Mutating an antibody Fv against Streptomyces Immunity protein 50

Target, Immunity protein 50: MRDNYLRFPGFENVSLEDSYVLDIAVHPGVLTLKIDLLLLPGHPEYRDPLLGERACFRQATVVFSSVRDLHWAGQSVIKSAIDASGSVDFGSVDSLTRLDDSFKIEGDWGEINLRSDTPSLSIDPAPTT

Starting Fv: VH: QVQLQESGPGLVKPSETLSLTCTVSGFSVDYLSWHWVRQAPGKGLEWLGVIKRGGKTYYNTPFTSRLTISVDTSKNQFSLKLSSVTAADTAVYYCARSLGRVIDHWGQGTLVTVSS VL: EIVLTQSPDFQSVTPKEKVTITCRASQSVSFSLHWYQQKPDQSPKLLIKHADTLESGIPSRFSGSGSGTDFTLTINSLEAEDAATYYCQQSKSRPWTFGQGTKLEIK

Structure prediction before any mutation:
Amino acid sequence: MRDNYLRFPGFENVSLEDSYVLDIAVHPGVLTLKIDLLLLPGHPEYRDPLLGERACFRQATVVFSSVRDLHWAGQSVIKSAIDASGSVDFGSVDSLTRLDDSFKIEGDWGEINLRSDTPSLSIDPAPTT
Amino acid sequence: QVQLQESGPGLVKPSETLSLTCTVSGFSVDYLSWHWVRQAPGKGLEWLGVIKRGGKTYYNTPFTSRLTISVDTSKNQFSLKLSSVTAADTAVYYCARSLGRVIDHWGQGTLVTVSS
Amino acid sequence: EIVLTQSPDFQSVTPKEKVTITCRASQSVSFSLHWYQQKPDQSPKLLIKHADTLESGIPSRFSGSGSGTDFTLTINSLEAEDAATYYCQQSKSRPWTFGQGTKLEIK
Repeated sequence: MRDNYLRFPGFENVSLEDSYVLDIAVHPGVLTLKIDLLLLPGHPEYRDPLLGERACFRQATVVFSSVRDLHWAGQSVIKSAIDASGSVDFGSVDSLTRLDDSFKIEGDWGEINLRSDTPSLSIDPAPTT
Repeated sequence: QVQLQESGPGLVKPSETLSLTCTVSGFSVDYLSWHWVRQAPGKGLEWLGVIKRGGKTYYNTPFTSRLTISVDTSKNQFSLKLSSVTAADTAVYYCARSLGRVIDHWGQGTLVTVSS
Repeated sequence: EIVLTQSPDFQSVTPKEKVTITCRASQSVSFSLHWYQQKPDQSPKLLIKHADTLESGIPSRFSGSGSGTDFTLTINSLEAEDAATYYCQQSKSRPWTFGQGTKLEIK
């Protein structure tokens, strides 16, 4: 049975589905997603919105290590759009699930299937005044 | 404080298009996910669809050919259009927001009656 | 589509008693099961999120439990203001679906 990412260590009290993918990078043995990540109440870094009634979003990075058997359905469409316009709007993560060491990630940019270690989530430091 | 308020005609003729607007205050419609849910008189709740951050929409299966959900960022609103209505579409229509895959705010609801 | 079946459909209850409402999913929804209260002529209100987490501002007499396919909403000491219809709702899989509702009345 596939696990949802909310069961991964370090992914408690976040919402990938409400977040926005800023970049996806594929390198030998590594997959990296840069995201504008929604933090939920109960997350250690959660802060109540101060003004403007905006939810708590933080820049974050999801890293898959020891990656093998990576297949990205829809990558060629994304690459063609970047070549034509110089940029692309990645959208959100619709799902991230695990079965054993296999992971499936779906979003507006397509579907990625890979085998890897369980991904890590790093949240960028809050801006200083 | 986040508030959602539905507006639109309370009476729509059969075969016409039902059009509703949800005005959002205290939060930007550009973030999180925005839903339409309806409730026929004396019946339960029925999820119609959602528009997500970035504009992607998902509709409940019976409505995929008739339903459009859209966002107007300049007015901080999102809307519903349901074409080819019949008496079966008579219901209270709710707009709603979800955060963390949980609907945490609901509008007051507006009754739409489909009748000639 | 995931079907949610609540039990009972209707219950008439004496104040101060314990009330239990169940919700059974046609396939696993893990912990993505939420409970709403709807009083007559009002919009639904979130009570319990993620099966067992009480929403802020909701009285502690409400609690939720379960995972997978079998879930329970409990009201430990019913108050007159709890007369309402209660819905479970899953957000594991689109389309999101609601149970048929459980109406509680006060005797």

The site consisted mostly of target loops, with acidic E17, D18, D94 and D108, hydrophobic Y20, L40 and F57, and a helix carrying L6 and R7. Numbering is sequential along each chain. All structures and outcomes here came from computation, and none was measured in an assay.

The first variant was heavy-chain K52H/Y58D. K52 had formed a salt bridge with target D94 and hydrogen bonds to target S92 and the E17 backbone, while Y58 had hydrogen-bonded to D94. Predicted binding was much weaker than for the start. The variant could not be placed reliably. Removing a positive charge and adding a negative one beside D94 probably cost attraction.

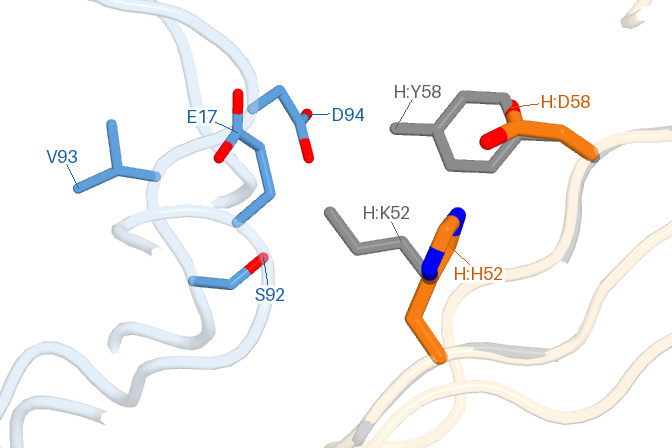
Heavy-chain K52H/Y58D laid onto the earlier pose, with old side chains gray, new ones orange and target E17, S92 and D94 blue. Here and below, any dashes link polar atoms that lie close in one sampled model; some don't hold up in repeat predictions, and the text doesn't count them.

Heavy-chain R53H/K56R replaced an arginine that lay against target Y20 and F57 and paired with D36, and a lysine that touched target D108. The pair was predicted to impair binding. H53 hydrogen-bonded to target Y20 and the D18 backbone, and R56 formed salt bridges with target D89 and D108. The pose shifted and heavy-chain F27 left target R54 and A55, which may have outweighed the gains.

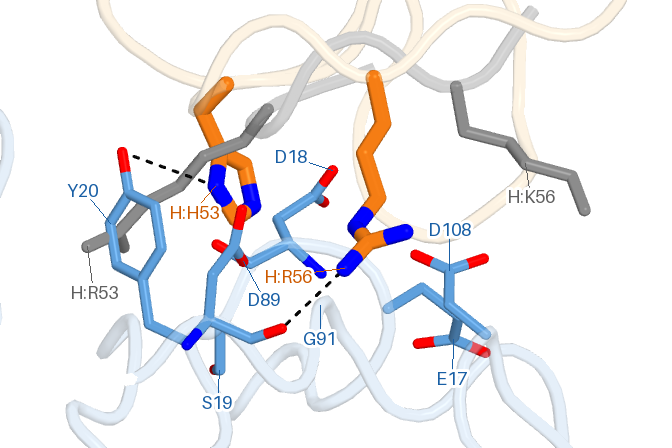
Heavy-chain R53H/K56R with target D18, Y20, D89 and D108.

Heavy-chain G100Q came with light-chain K92D. The glycine had bonded to target D18 through its backbone, and the lysine had no lasting contact. This variant was predicted to bind far more tightly and replaced the start as the running best. In a shifted pose, Q100 kept the D18 bond, packed against target L6 and S15, and hydrogen-bonded to the V14 backbone. D92 paired with target R2. Filling the space beside the glycine and complementing R2's charge could both have helped.

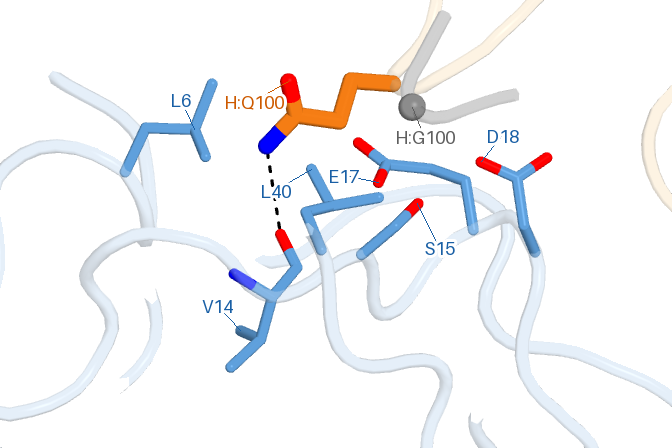
Heavy-chain G100Q with target L6, V14, S15 and D18.

Heavy-chain R101S and light-chain D92E altered the salt-bridge partners of target E17 and R2, respectively. They were predicted to be harmless, but were not kept. S101 still hydrogen-bonded to E17, while E92 found no stable partner. Neither salt bridge seemed essential.

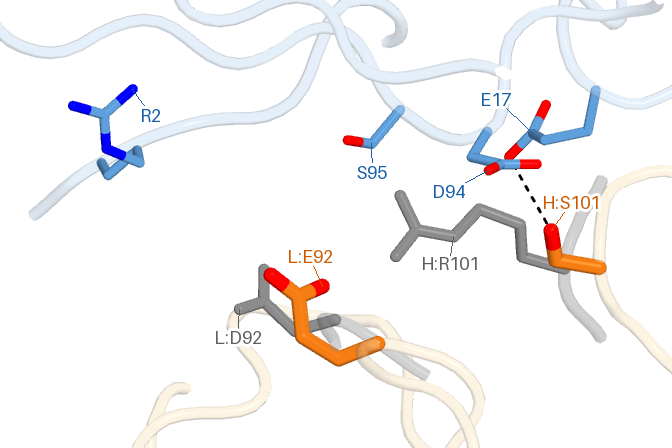
Heavy-chain R101S and light-chain D92E with target E17 and R2.

Heavy-chain L32N/Q100R changed a leucine resting on target D18 and the glutamine bonded to target V14. Predicted binding was weaker. N32 added a hydrogen bond to D18, and R100 reached target L40 but lacked the V14 bond. That loss, or the cost of stripping water from the new polar groups, might have been responsible.

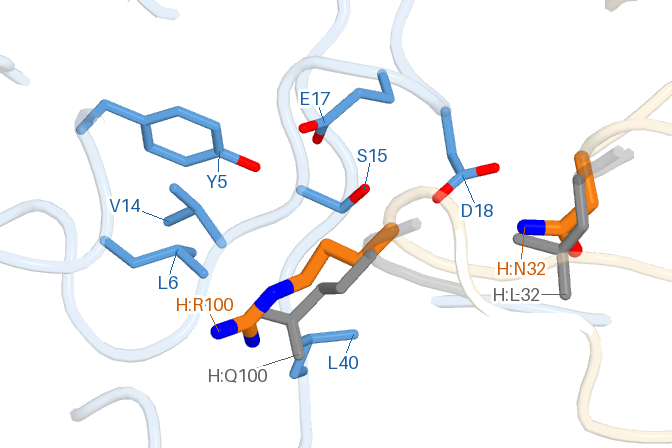
Heavy-chain L32N/Q100R with target L6, V14, D18 and L40.

Heavy-chain R53F was paired with light-chain D92Y. R53 had contacted target Y20, D36 and F57, and D92 had bridged to target R2. The variant was predicted to bind more weakly. F53 lay against target D18, S19, Y20 and S92, and Y92 against target R2 and T97. Both salt bridges disappeared, as did contacts from S28 of each antibody chain. The rings may have fitted poorly, but no single cause stood out.

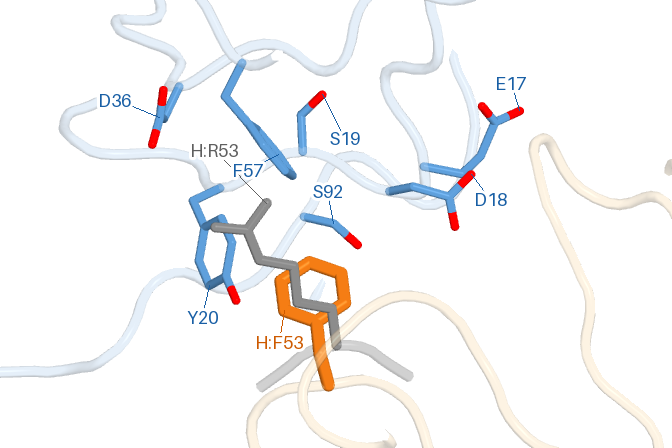
Heavy-chain R53F with target D18, Y20, D36 and F57.

Heavy-chain K52R and light-chain R94K exchanged the two basic residues paired with target D94. Predicted binding was about the same, and the running best stood. R52 held target S92 and D94 and also reached D108, whereas light-chain K94 lost regular contact. The gain may have offset the loss.

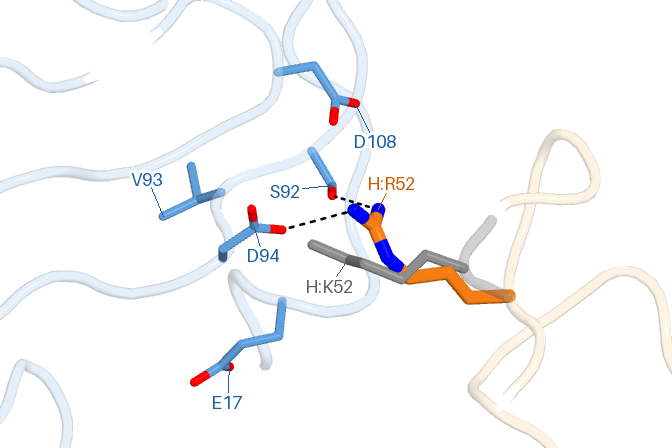
Heavy-chain K52R with target S92, D94 and D108.

In heavy-chain K56S/Q100L, the outgoing lysine had touched target D108 and the glutamine target L6, V14, S15 and D18. These mutations were predicted to destabilize the complex. S56 hydrogen-bonded to D108. L100 preserved the packing, but its nonpolar side chain could not bond to V14, a plausible cost. Heavy-chain L99 also came away from target L40.

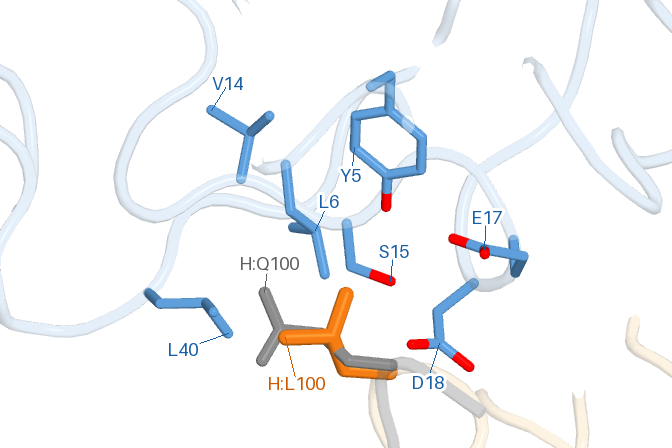
Heavy-chain Q100L with target L6, V14, S15 and L40.

Heavy-chain Q100Y with light-chain F31Y replaced the same glutamine and a phenylalanine lying on target M1 and R7. The combination was predicted to be very harmful. Y100 contacted target L6, S15 and L40 without the V14 bond, and light-chain Y31 only grazed R7. Either loss could have contributed.

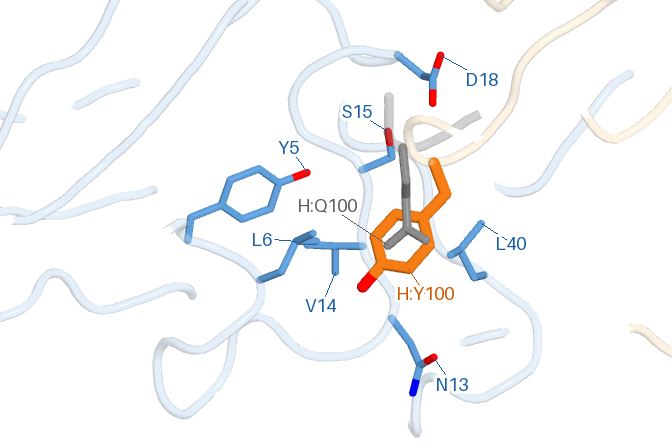
Heavy-chain Q100Y with target L6, V14, S15 and L40.

Light-chain F31Y/S32P changed that phenylalanine along with a serine that just brushed target N4. Binding was predicted to be weaker. Y31 now hydrogen-bonded to target N4 and E17, P32 made no persistent contact, and light-chain S28 and D92 released target R2. The added hydroxyl or the rigid proline may have repositioned the loop.

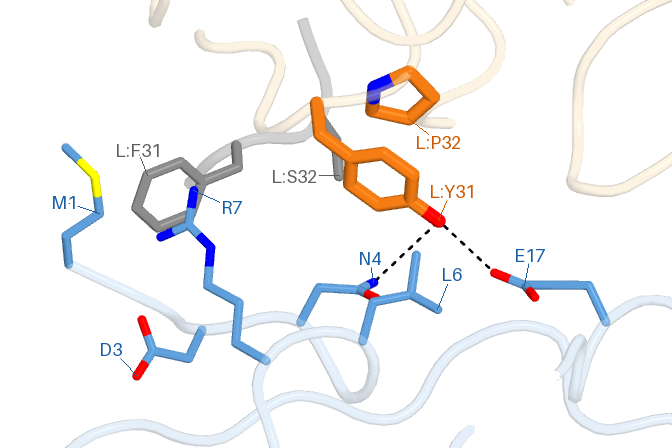
Light-chain F31Y/S32P with target N4, L6, R7 and E17.

Heavy-chain R53H/K56R was tried again, now on the running best, where R53 contacted target Y20, D36 and F57 and K56 touched target D108. It was predicted to improve binding and was carried forward. H53 packed along target D18, S19 and Y20 and hydrogen-bonded to the E17 and S19 backbones, while R56 formed a salt bridge with D108. The same pair had been predicted to harm the starting Fv, so the pose adopted with heavy-chain Q100 and light-chain D92 probably accommodated it better.

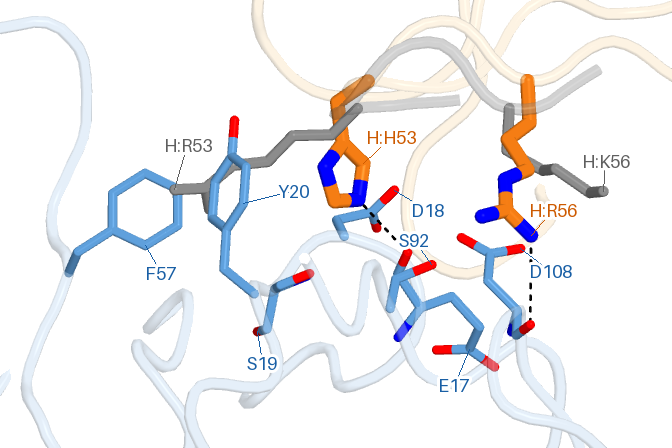
Heavy-chain R53H/K56R with target E17, S19, Y20 and D108.

Heavy-chain Y31V/L99I replaced a tyrosine that touched target R54 and F57, with a hydrogen bond to R54, and a leucine against target L40. Predicted binding hardly moved, and neither mutation was retained. V31 kept both packing partners, and I99 touched target L38 as well as L40. Nonpolar contact appeared sufficient here.

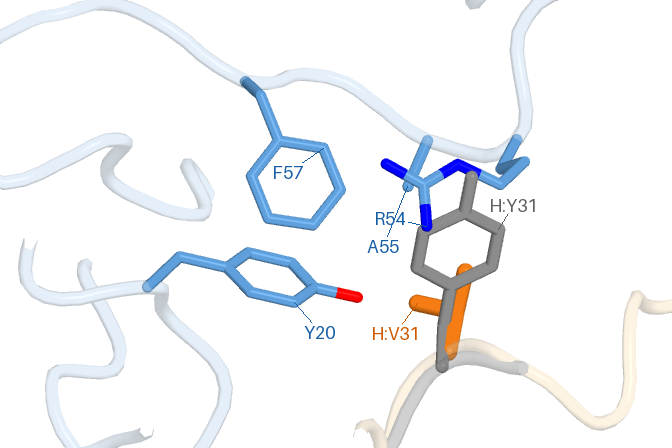
Heavy-chain Y31V with target R54 and F57.

Heavy-chain Q100N shortened the side chain bonded to target V14, and light-chain F31L removed the ring lying on target M1, D3 and R7. Together they were predicted to impair binding severely. N100 hydrogen-bonded to target Y5, S15 and E17 but missed V14. L31 kept D3 and R7, though two light-chain bonds to target R2 were lost. The new hydrogen bonds apparently could not make up for glutamine's reach, the aromatic ring, or both.

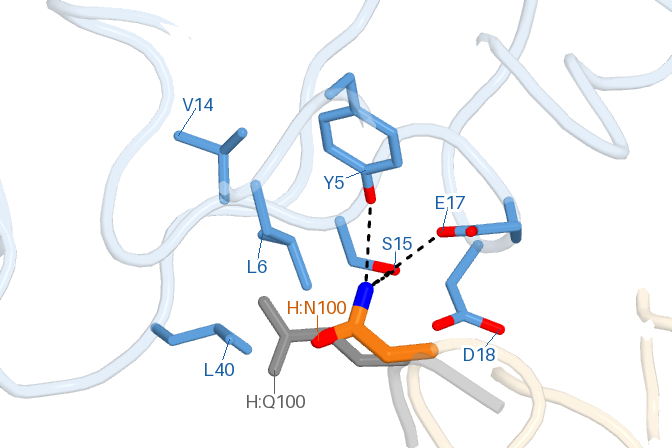
Heavy-chain Q100N with target Y5, V14, S15 and E17.

Heavy-chain H53V/R56Y changed the histidine bonded to the target E17 and S19 backbones and the arginine paired with target D108. The result was predicted to be neutral, leaving the running best in place. V53 rested on target D18 and Y20, and Y56 on target G91 and D108, with a hydrogen bond to the D89 backbone. Heavy-chain K52 took over the D108 salt bridge, perhaps compensating.

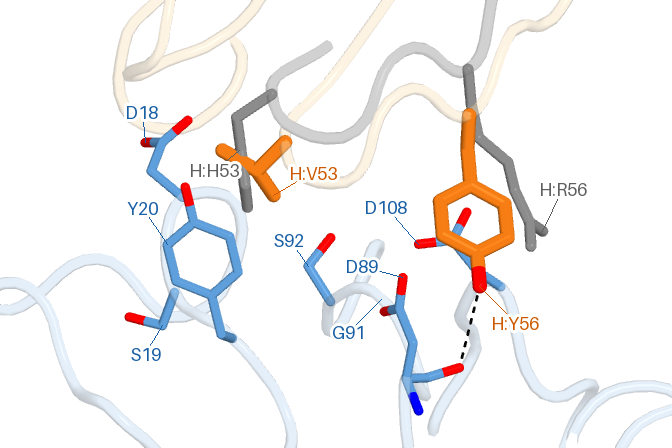
Heavy-chain H53V/R56Y with target D18, Y20, D89 and D108.

Heavy-chain Y31G/R56Y removed the ring against target R54 and F57 and again replaced the partner of target D108. This pair was predicted to be harmless but was not adopted. G31 only skimmed target Y20. Y56 packed as before and bonded to the target K79 backbone, and heavy-chain K52 again picked up D108. Either the Y31 ring mattered little or these gains masked its loss.

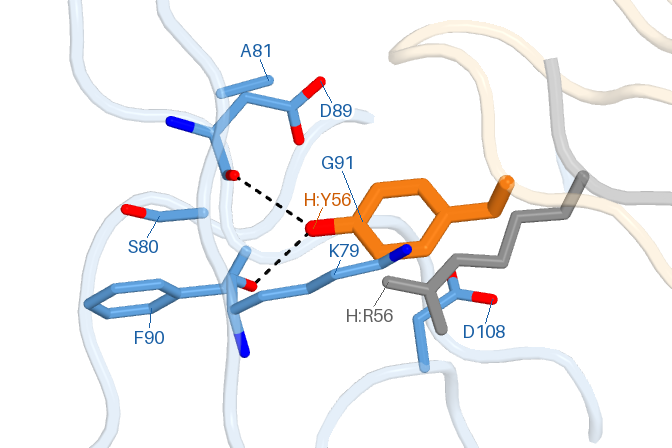
Heavy-chain R56Y with target K79, G91 and D108.

Heavy-chain G54T came with light-chain S30I. The glycine had no consistent contact, while the serine had touched target R2 and bonded to its backbone. The mutations were predicted to stabilize the complex, and both were kept. T54 met target G91, and I30 spread across target R2, D3 and T97. Light-chain F31 left target M1 and gained N4 and L6. Broader packing was the likely benefit, although the two contributions were not separated.

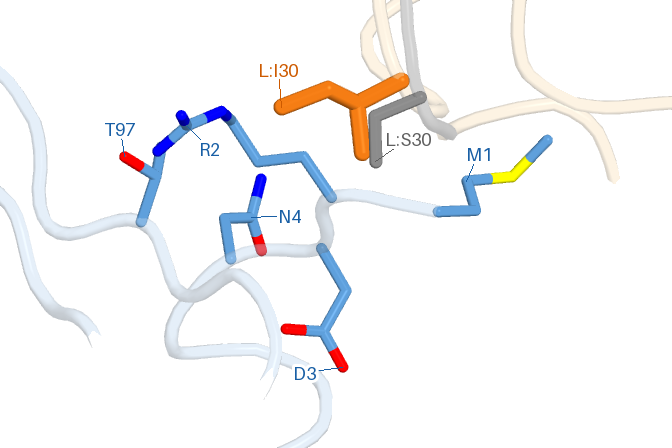
Light-chain S30I with target R2, D3 and T97.

The overall best carried heavy-chain R53H/G54T/K56R/G100Q and light-chain S30I/K92D. Its interface was confidently modelled, and it was predicted to bind far more tightly than the start.

Final Fv: VH: QVQLQESGPGLVKPSETLSLTCTVSGFSVDYLSWHWVRQAPGKGLEWLGVIKHTGRTYYNTPFTSRLTISVDTSKNQFSLKLSSVTAADTAVYYCARSLQRVIDHWGQGTLVTVSS VL: EIVLTQSPDFQSVTPKEKVTITCRASQSVIFSLHWYQQKPDQSPKLLIKHADTLESGIPSRFSGSGSGTDFTLTINSLEAEDAATYYCQQSDSRPWTFGQGTKLEIK

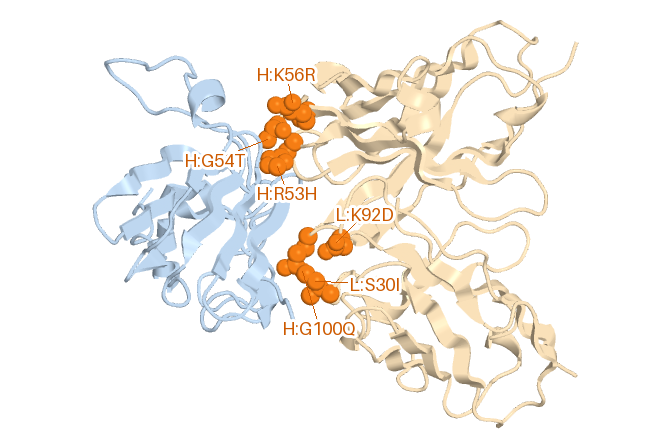
The final complex, with the target pale blue, the Fv pale orange and the mutated side chains as orange spheres.

The predictions favored glutamine at heavy-chain 100, long enough to pack against target L6 and S15 and able to bond to the V14 backbone. They also favored nonpolar residues over the target's N-terminal stretch, with isoleucine at light-chain 30 and phenylalanine at 31. Every variant replacing that glutamine or phenylalanine was predicted to bind more weakly, though each carried two mutations.

Target D94 and D108 appeared to want basic partners, with lysine or arginine at heavy-chain 52, supported by arginine or tyrosine at 56. Histidine or valine at heavy-chain 53 suited target D18 and Y20 in the later pose, and threonine at 54 added packing. Heavy-chain 31, 99 and 101 tolerated the changes tried, and light-chain 92 accepted either acid. The predictions argued against making the surface facing target D94 more acidic, and against variants carrying phenylalanine at heavy-chain 53, tyrosine at light-chain 92 or proline at light-chain 32.